Scientist: The target is a carrier domain-containing protein from Roseobacteraceae, possibly just one domain of it, and the binder is a nanobody.

Target sequence: MADDVRDKVILIVQDTLRAESGRDDLLVAPEDSMDTVPEWDSLNFMRVFLSINEAFEITPDFDDAIHYTSVAKLTDFLREQVT

Starting nanobody: QVQLQESGGGLVQAGGSLRLSCAASGNTFGINLMGWYRQAPGKERELVASILHFGATDYADSVKGRFTISRDNAKNTVYLQMNSLKPEDTAVYYCAALRVPGLDGPPRSWELSLYWGQGTQVTVSS

Backbone model:
């Protein structure tokens, strides 16, 4: 049981940002955030938010948006949702 | 700060339509995301629809195909057209606006800020 939540978060964020930017070589690392990845901007924030909620079957809530600004924060939040 | 003013709620019979409006005023710079929540008596608040400033939208499954969100950026106003209303749509509807950090704009010191309207009652009678 590797860190499946973190890996899934990275894939969703990476795939979303690649699709919106056209950069097929863009990589997202576990330490990345909206502050470190230029393509992870306000325009793409909502797409990531919605894609994550769909993938994890979470009802969207703007109060939770603060957790969606980095891989680490989002991973921690999602682990709490599955326990 | 930002003030949100909802309008357009009311009483309607099942199958009817209503159009909600939410006008944002004050310091509206940096508001990227607006949306509508609802809360029925005894239920948790749920997101109904959201819209980004460039027009991309999302909807709760329960309202897909019946509700349409739209936005007039010149007026800082978001609308929710509600068609084919059902008694289970009865709730207080709240406008929400979220300021999201911009990596292509001003410095990253901007904080996420969530603003709420006062709410408008929608009642759907059978």
């Amino acid at each position: 049981m590797a860190d499946d939540v973190r890996d899934k978060v990275i894939l969703i964020v990476q795939d979303t940002l690649r699709a919106e930017s056209g950069r097929d070589d863009l990589l997202v690392a576990p330490e990345d955030s909206m502050d470190t990845v230029p393509e992870w901007d306000s325009l793409n924030f909502m797409r990531v938010f919605l894609s994550i909620n769909e993938a994890f079957e979470i009802t969207p809530d703007f109060d939770d948006a603060i957790h969606y600004t980095s891989v680490a924060k989002l991973t921690d939040f999602l682990r709490e949702q599955v326990t | 700060q930002v003030q949100l003013q909802e309008s357009g709620g009311g009483l309607v019979q099942a199958g009817g339509s209503l159009r909600l409006s939410c006008a944002a005023s004050g310091n509206t710079f940096g508001i990227n995301l607006m949306g509508w929540y609802r809360q029925a008596p005894g239920k948790e608040r749920e997101l109904v629809a959201s819209i980004l400033h460039f027009g991309a939208t999302d909807y709760a499954d329960s309202v897909k195909g019946r509700f349409t969100i739209s936005r007039d950026n010149a007026k800082n106003t978001v609308y929710l057209q509600m068609n084919s209303l059902k008694p289970e749509d009865t709730a207080v509807y709240y406008c929400a606006a979220l300021r999201v950090p911009g990596l292509d704009g001003p410095p990253r010191s901007w904080e996420l800020s969530l603003y709420w309207g006062q709410g408008t009652q929608v009642t759907v009678s059978s």

What does the site look like?

Colleague: Target helices present the hydrophobic residues L43, F45, M46, F49, L50, F62, A65 and I66, and nearby loops contribute M34, P38 and the acidic D35, D41 and D61. Numbering runs sequentially along each chain, without an antibody scheme. All structures and changes in binding here are a computer model's estimates, not measurements. Each mutant is compared with the template, the best design up to that point.

Scientist: What does N32V+D58M do to the starting nanobody?

Colleague: Predicted affinity increases, and this mutant becomes the template. The starting design has no reliable binding orientation. Now V32 in CDR1 rests against target F45 and M46, and M58 in CDR2 meets target F49. Trading polar side chains for nonpolar ones plausibly suits this oily surface, though neither replacement can be credited alone.

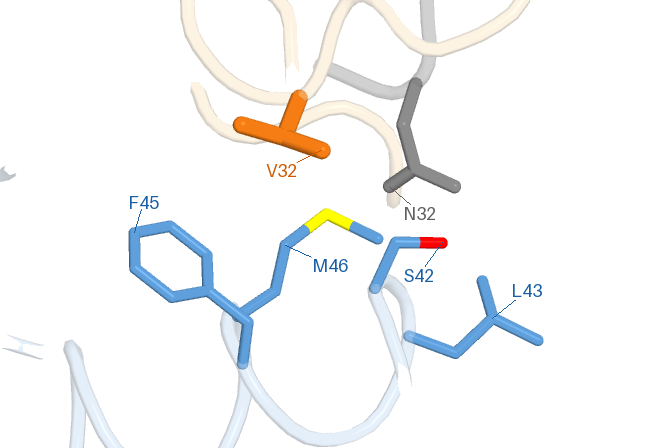
N32V is shown with target S42, L43, F45 and M46, with the old side chain gray, the new one orange and target residues blue. Throughout, dashed lines are the polar contacts of just the one model drawn; the text counts only contacts that most of the models share.

Scientist: What about H53V in CDR2?

Colleague: It is computed to be unfavorable, so the template stays. H53 lies against target M46, whereas valine finds no lasting partner. Binder V32 also loses target F45, although binder F54 gains target L43. Valine may be too short to cover the methionine as the ring does.

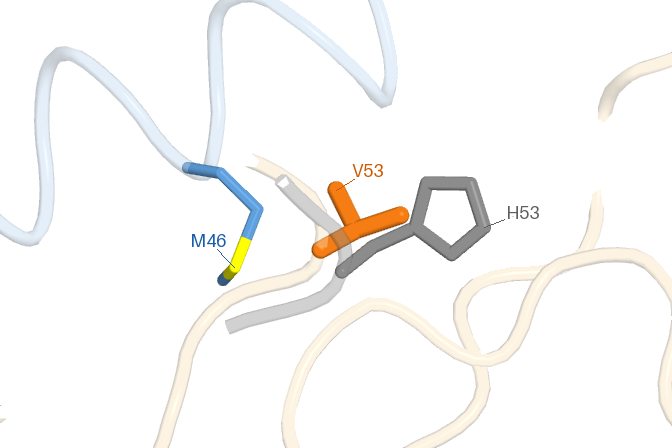
H53V is shown beside target M46.

Scientist: How does L52V+H53Q+A56D+L112T fare?

Colleague: Predicted affinity decreases, and none is kept. In CDR2, V52 only grazes target M46, Q53 loses it, and D56 gives up alanine's contact with target L50. In CDR3, T112 keeps target T69 but loses I66. Other contacts rearrange, with some gains, but these smaller or more polar side chains probably cover the hydrophobic surface less well.

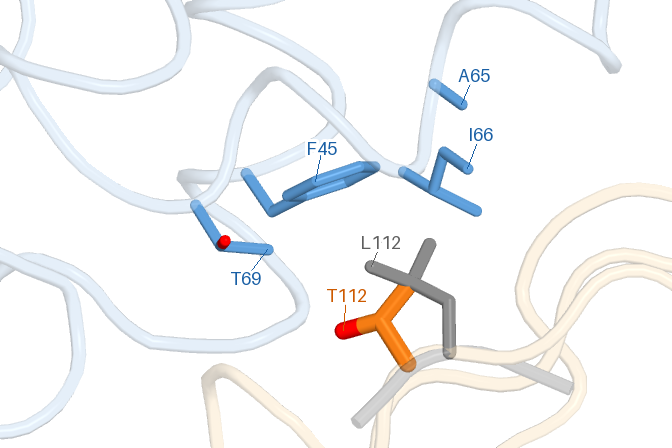
L112T is shown with target F45, A65, I66 and T69.

Scientist: And F54I in CDR2?

Colleague: It is computed to be favorable and enters the template. F54 contacts target M46 and R47, while isoleucine keeps only M46, and binder L52 gains target F49. The more compact side chain may let its neighbor settle against the helix.

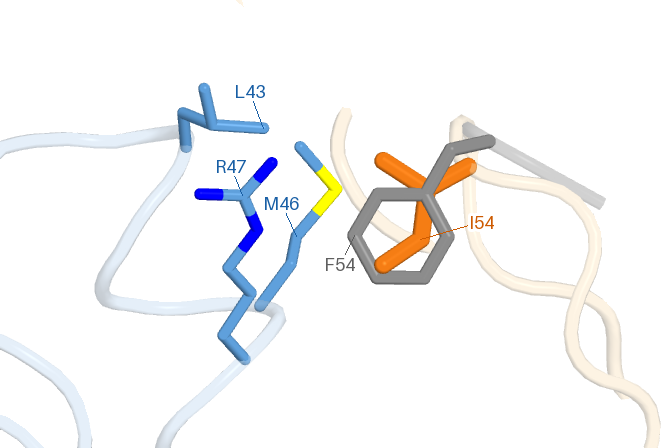
F54I is shown with target L43, M46 and R47.

Scientist: What happens with L52R+I54L?

Colleague: Predicted affinity decreases sharply, leaving the template unchanged. Binder L52 and I54 both touch target M46, and L52 also touches F49, but the mutant cannot be placed with confidence. A charged arginine in that nonpolar patch is a likely cause, although its effect is not separated from that of I54L.

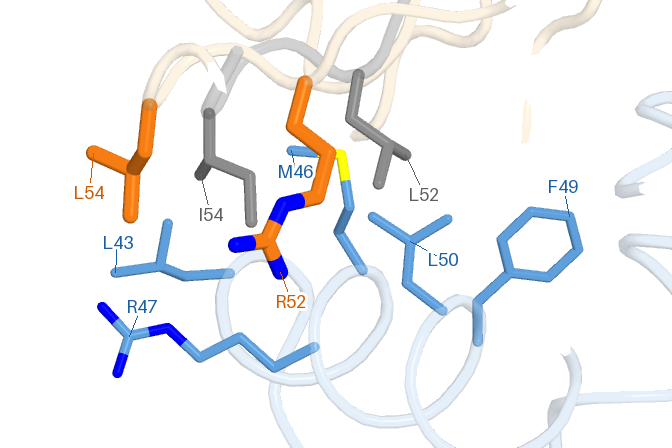
L52R+I54L is shown with target L43, M46, R47, F49 and L50.

Scientist: What does V100L do in CDR3?

Colleague: Predicted affinity increases, and L100 is carried forward. Valine contacts target S42 and F45; leucine keeps F45 and exchanges S42 for M34. Its extra reach appears to let it span two hydrophobic residues, one on a helix and one on a loop.

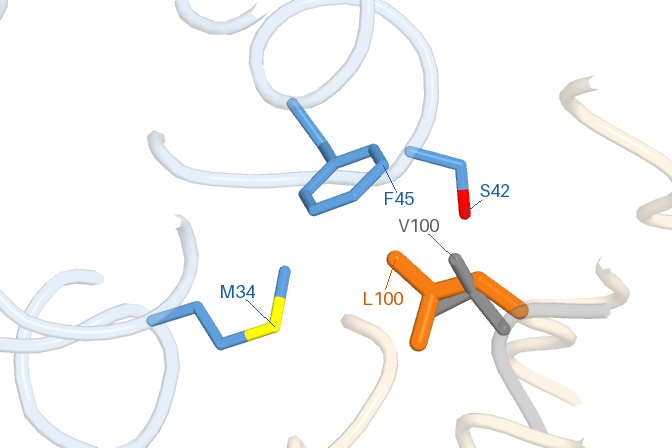
V100L is shown with target M34, S42 and F45.

Scientist: How about H53F?

Colleague: Predicted affinity is essentially unchanged, so the template keeps histidine. Either ring sits against target M46. Set beside the valine result, this suggests that a flat side chain with enough reach matters more here than histidine's polarity.

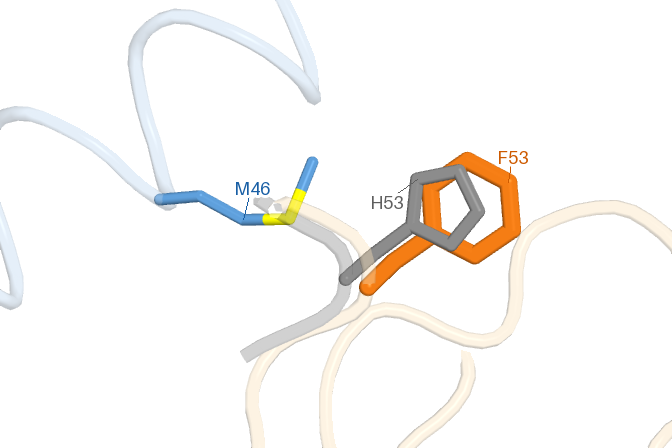
H53F is shown beside target M46.

Scientist: What comes of L100E?

Colleague: It is computed to be strongly unfavorable, and leucine stays. Where L100 bridges target M34 and F45, the glutamate mutant has no dependable binding mode. Burying a carboxylate between those side chains would strip away its water without supplying a charged partner, which probably explains the result.

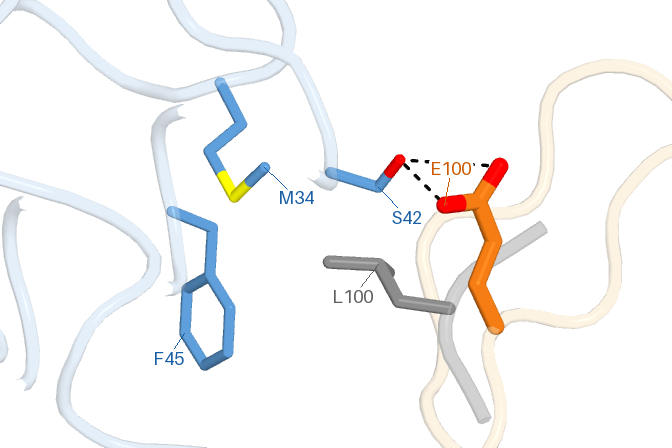
L100E is shown with target M34, S42 and F45.

Scientist: And V32F+A56V+L112F+L114M?

Colleague: Predicted affinity decreases greatly, and the template stands. F32 keeps target F45 but loses M46, V56 only brushes target L50, and M114 retains target F62. F112 adds target F45 and T69 to A65 and I66. Meanwhile, binder L33, H53 and L100 lose target F49, M46 and M34, respectively. The added bulk may pry established contacts apart.

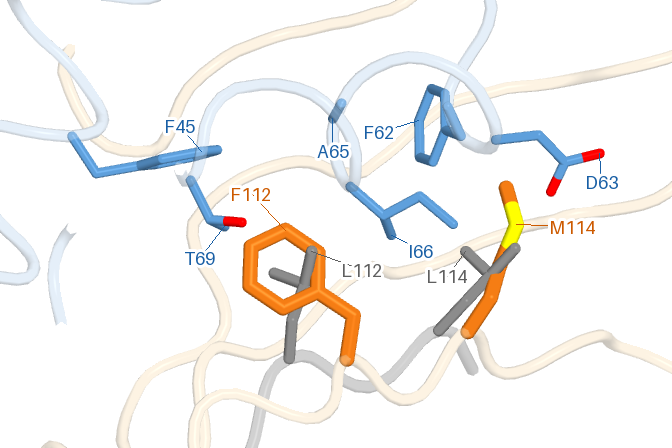
L112F+L114M is shown with target F45, F62, D63, A65, I66 and T69.

Scientist: What about I54F+M58D, which restores two starting residues?

Colleague: The pair is computed to be very unfavorable and is dropped. The nanobody shifts, with F54 touching target R47 and L50 as well as M46. D58 forms a hydrogen bond to target T59, which methionine only skims. These added contacts do not explain the loss, though it agrees with the earlier preference for I54, and aspartate may be costly to desolvate.

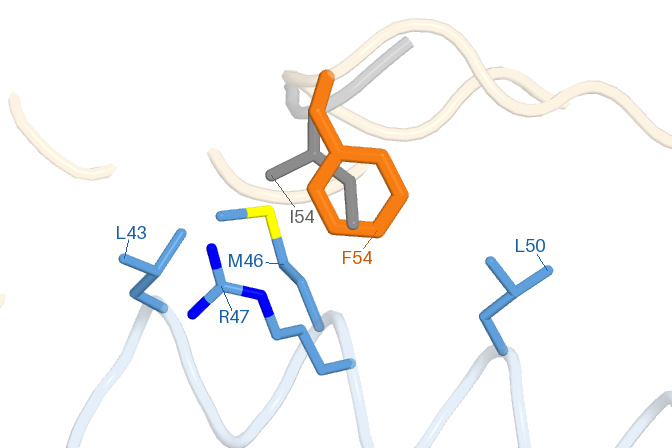
I54F is shown with target L43, M46, R47 and L50.

Scientist: How does S50I+L98F turn out?

Colleague: There is a large decrease in predicted affinity, so neither is kept. S50 in CDR2 and L98 in CDR3 both contact target F62, as do their replacements. F98 also reaches target F45, A65 and I66, while binder L112 loses A65. The space around F62 may be too tight for two larger side chains.

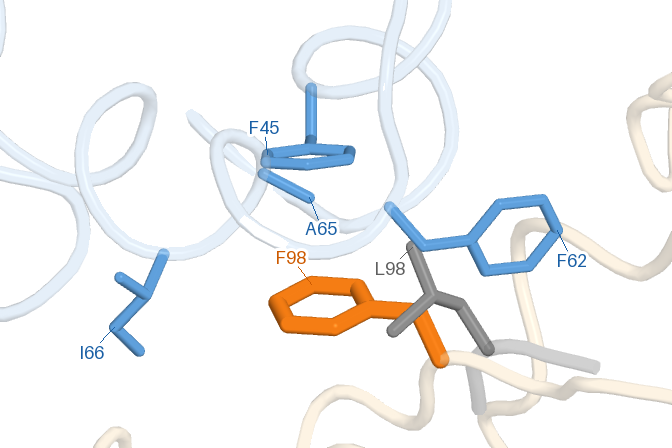
L98F is shown with target F45, F62, A65 and I66.

Scientist: What is the effect of V32R+L52M+R108Y+L112M?

Colleague: It is computed to be highly unfavorable, and the template holds. R32 loses target F45, M52 trades target F49 for L50, and Y108 loses arginine's faint contact with target M34 and D35. M112 adds target F45, but binder L33, L47 and H53 let go of target F49, F62 and M46, respectively. A charge at position 32 could disturb the hydrophobic patch, but four simultaneous replacements leave the cause uncertain.

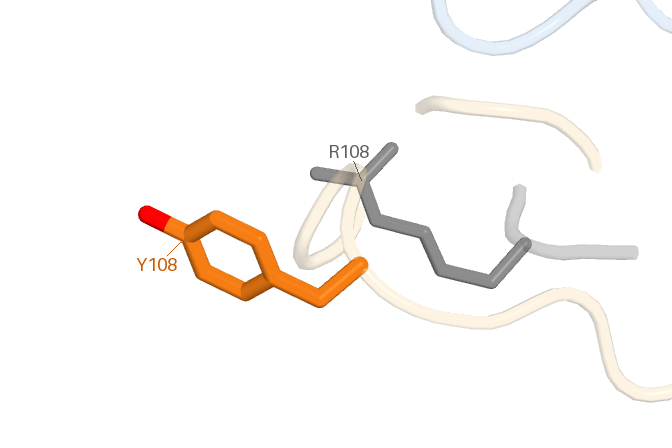
R108Y is shown with the old binder laid onto the new pose and no target residue near enough to draw.

Scientist: What does V32W do by itself?

Colleague: Predicted affinity decreases steeply, so valine remains. Tryptophan keeps target F45 and M46 and adds F49 and A65, and binder W110 gains a hydrogen bond to target D35. However, binder L52 and I54 both lose M46, and L100 loses target M34. The large ring seems to make its contacts at the expense of the other loops.

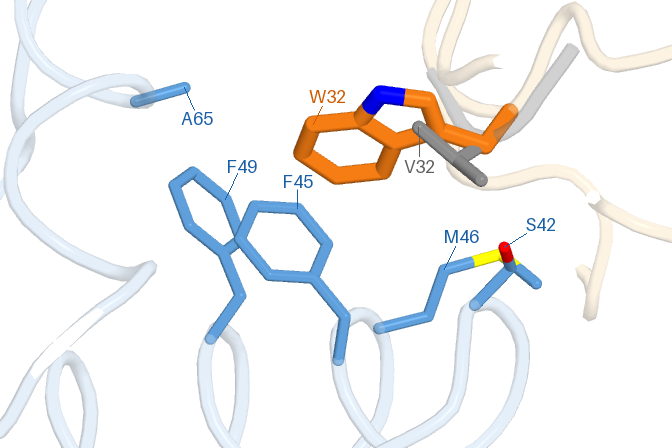
V32W is shown with target S42, F45, M46, F49 and A65.

Scientist: And H53F+P101V+D104S+S109R?

Colleague: Predicted affinity increases, and all four enter the template. F53 keeps the contact with target M46. In CDR3, positions 101 and 104 have no persistent target partner before or after, and 109 still only brushes target D35. Binder L100 gains target S42, but the contacts explain little. H53F alone is neutral, so the CDR3 replacements may contribute, perhaps through loop shape or a more positive charge near the target's acidic loop.

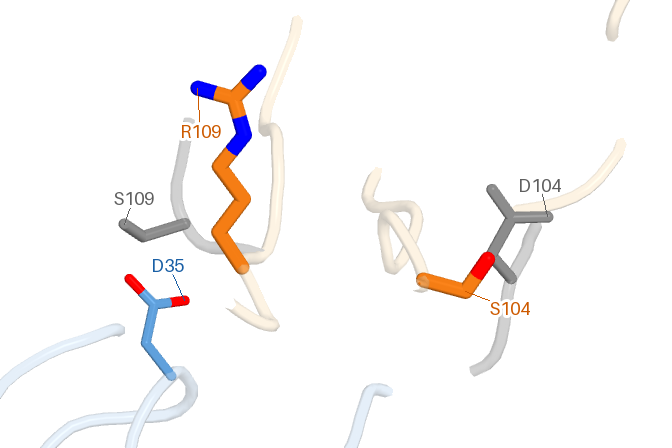
S109R and D104S are shown with target D35, with the old binder laid onto the new pose.

Scientist: How does V32F+I54F+R109S+L112F compare?

Colleague: It is computed to be strongly unfavorable and is discarded. F32 keeps target F45 and M46, F54 adds target L43, F112 adds target T69, and S109 grazes target D35 as arginine does. Binder L52 moves from target M46 to L50, and binder W110 loses its backbone hydrogen bond to D35. Three new rings may crowd the interface, though no single replacement can be blamed.

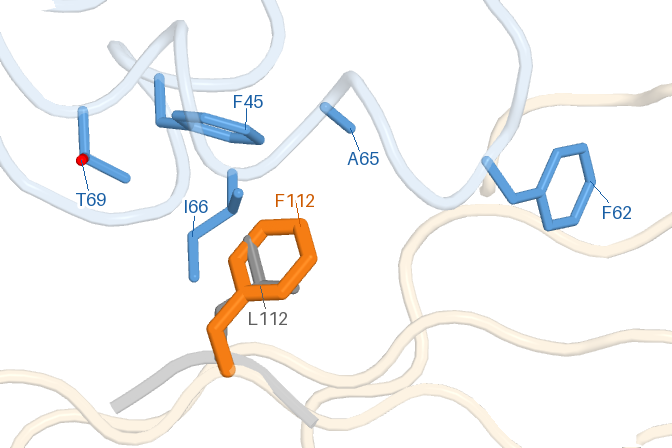
L112F is shown with target F45, F62, A65, I66 and T69.

Scientist: What about R108P in CDR3?

Colleague: Predicted affinity stays about level, and the template keeps arginine. R108 lies against target P38 and forms a hydrogen bond to its backbone, while proline merely skims target D35. That bond apparently adds little, perhaps because water competes for it.

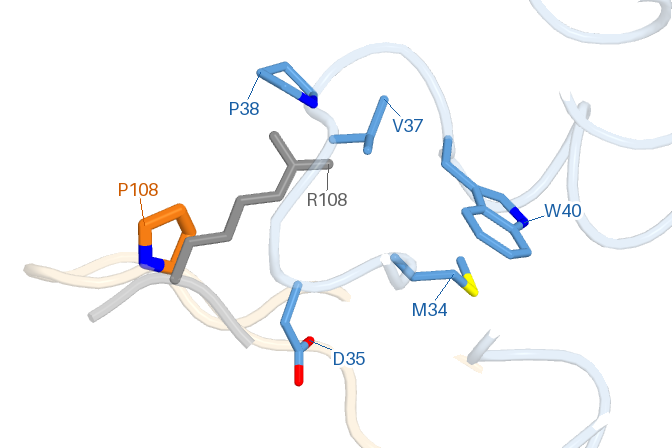
R108P is shown with target M34, D35, V37, P38 and W40.

Scientist: What happens with L33I+S50H+I54L+L112T?

Colleague: Predicted affinity decreases, so the template is retained. I33 keeps target F49 and F62, H50 adds target F49, and L54 adds target L43. T112 trades leucine's packing against target F45, A65 and I66 for glancing contact with I66 and T69. Binder framework residue Y37 touches target D61 but loses its hydrogen bond to it. Either loss could contribute, and the earlier mutant containing L112T is also computed to be unfavorable.

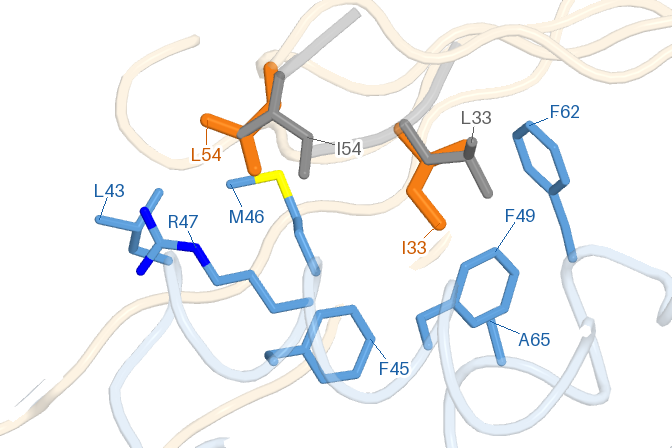
L33I and I54L are shown with target L43, F45, M46, R47, F49, F62 and A65.

Scientist: And M58S+R108Y?

Colleague: The pair is computed to be roughly neutral and is not adopted. S58 loses methionine's contact with target F49 and just reaches T59. Y108 gives up the packing and hydrogen bond at target P38 for a light touch on D35. Neither original side chain appears essential in this template.

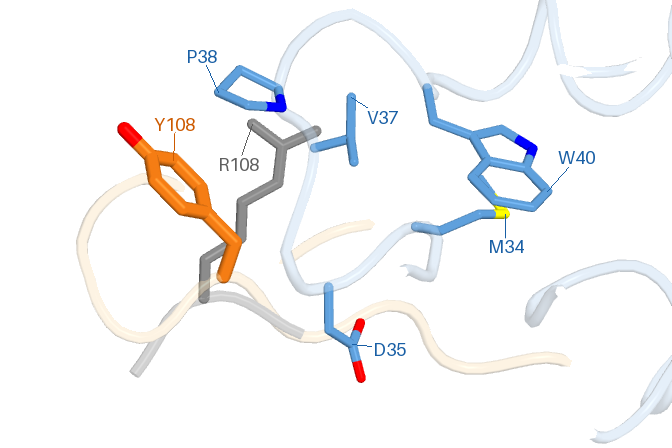
R108Y is shown with target M34, D35, V37, P38 and W40.

Scientist: Which design is best overall?

Colleague: The current template, whose predicted affinity is far above that of the start and whose interface is modelled with confidence. It carries N32V+H53F+F54I+D58M+V100L+P101V+D104S+S109R.

Final nanobody: QVQLQESGGGLVQAGGSLRLSCAASGNTFGIVLMGWYRQAPGKERELVASILFIGATMYADSVKGRFTISRDNAKNTVYLQMNSLKPEDTAVYYCAALRLVGLSGPPRRWELSLYWGQGTQVTVSS

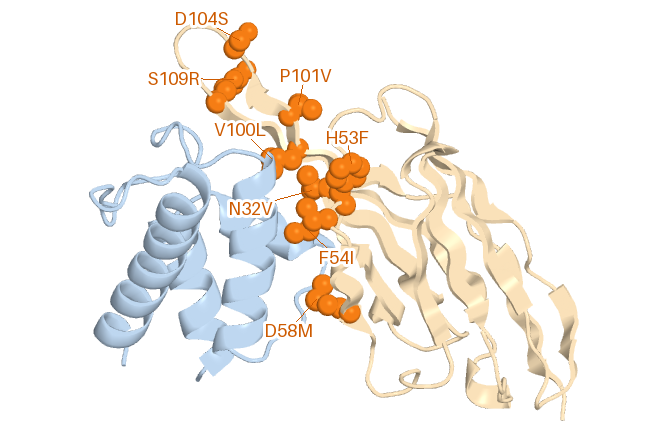
The final complex is shown with the target pale blue, the binder pale orange and side chains that differ from the start as orange spheres.

Scientist: So what does this target want from a binder?

Colleague: The predictions favor closely fitted hydrophobic cover, mostly from medium-sized aliphatic side chains. Binder V32, L33, L52 and I54 cover target F45, M46 and F49, helped by a histidine or phenylalanine ring at 53, while A56 meets target L50. Binder L100 spans target M34 and F45, and L112 covers target F45, A65 and I66. Target F62 is surrounded by binder L33, Y37, L47, S50, A96, L98 and L114.

Binder Y37 also forms hydrogen bonds to target D61 and F62, and W110 to target M34 and D35, although no mutant tests either directly. Binder positions 58 and 108 appear more tolerant, with aspartate at 58 a possible exception.

The predictions disfavor glutamate at 100, tryptophan at 32, valine at 53 and phenylalanine at 54. Less certainly, combined replacements argue against arginine at 32 or 52, threonine or phenylalanine at 112, and extra bulk around target F62. The favored side chain reaches its hydrophobic partner while leaving its neighbors' contacts intact.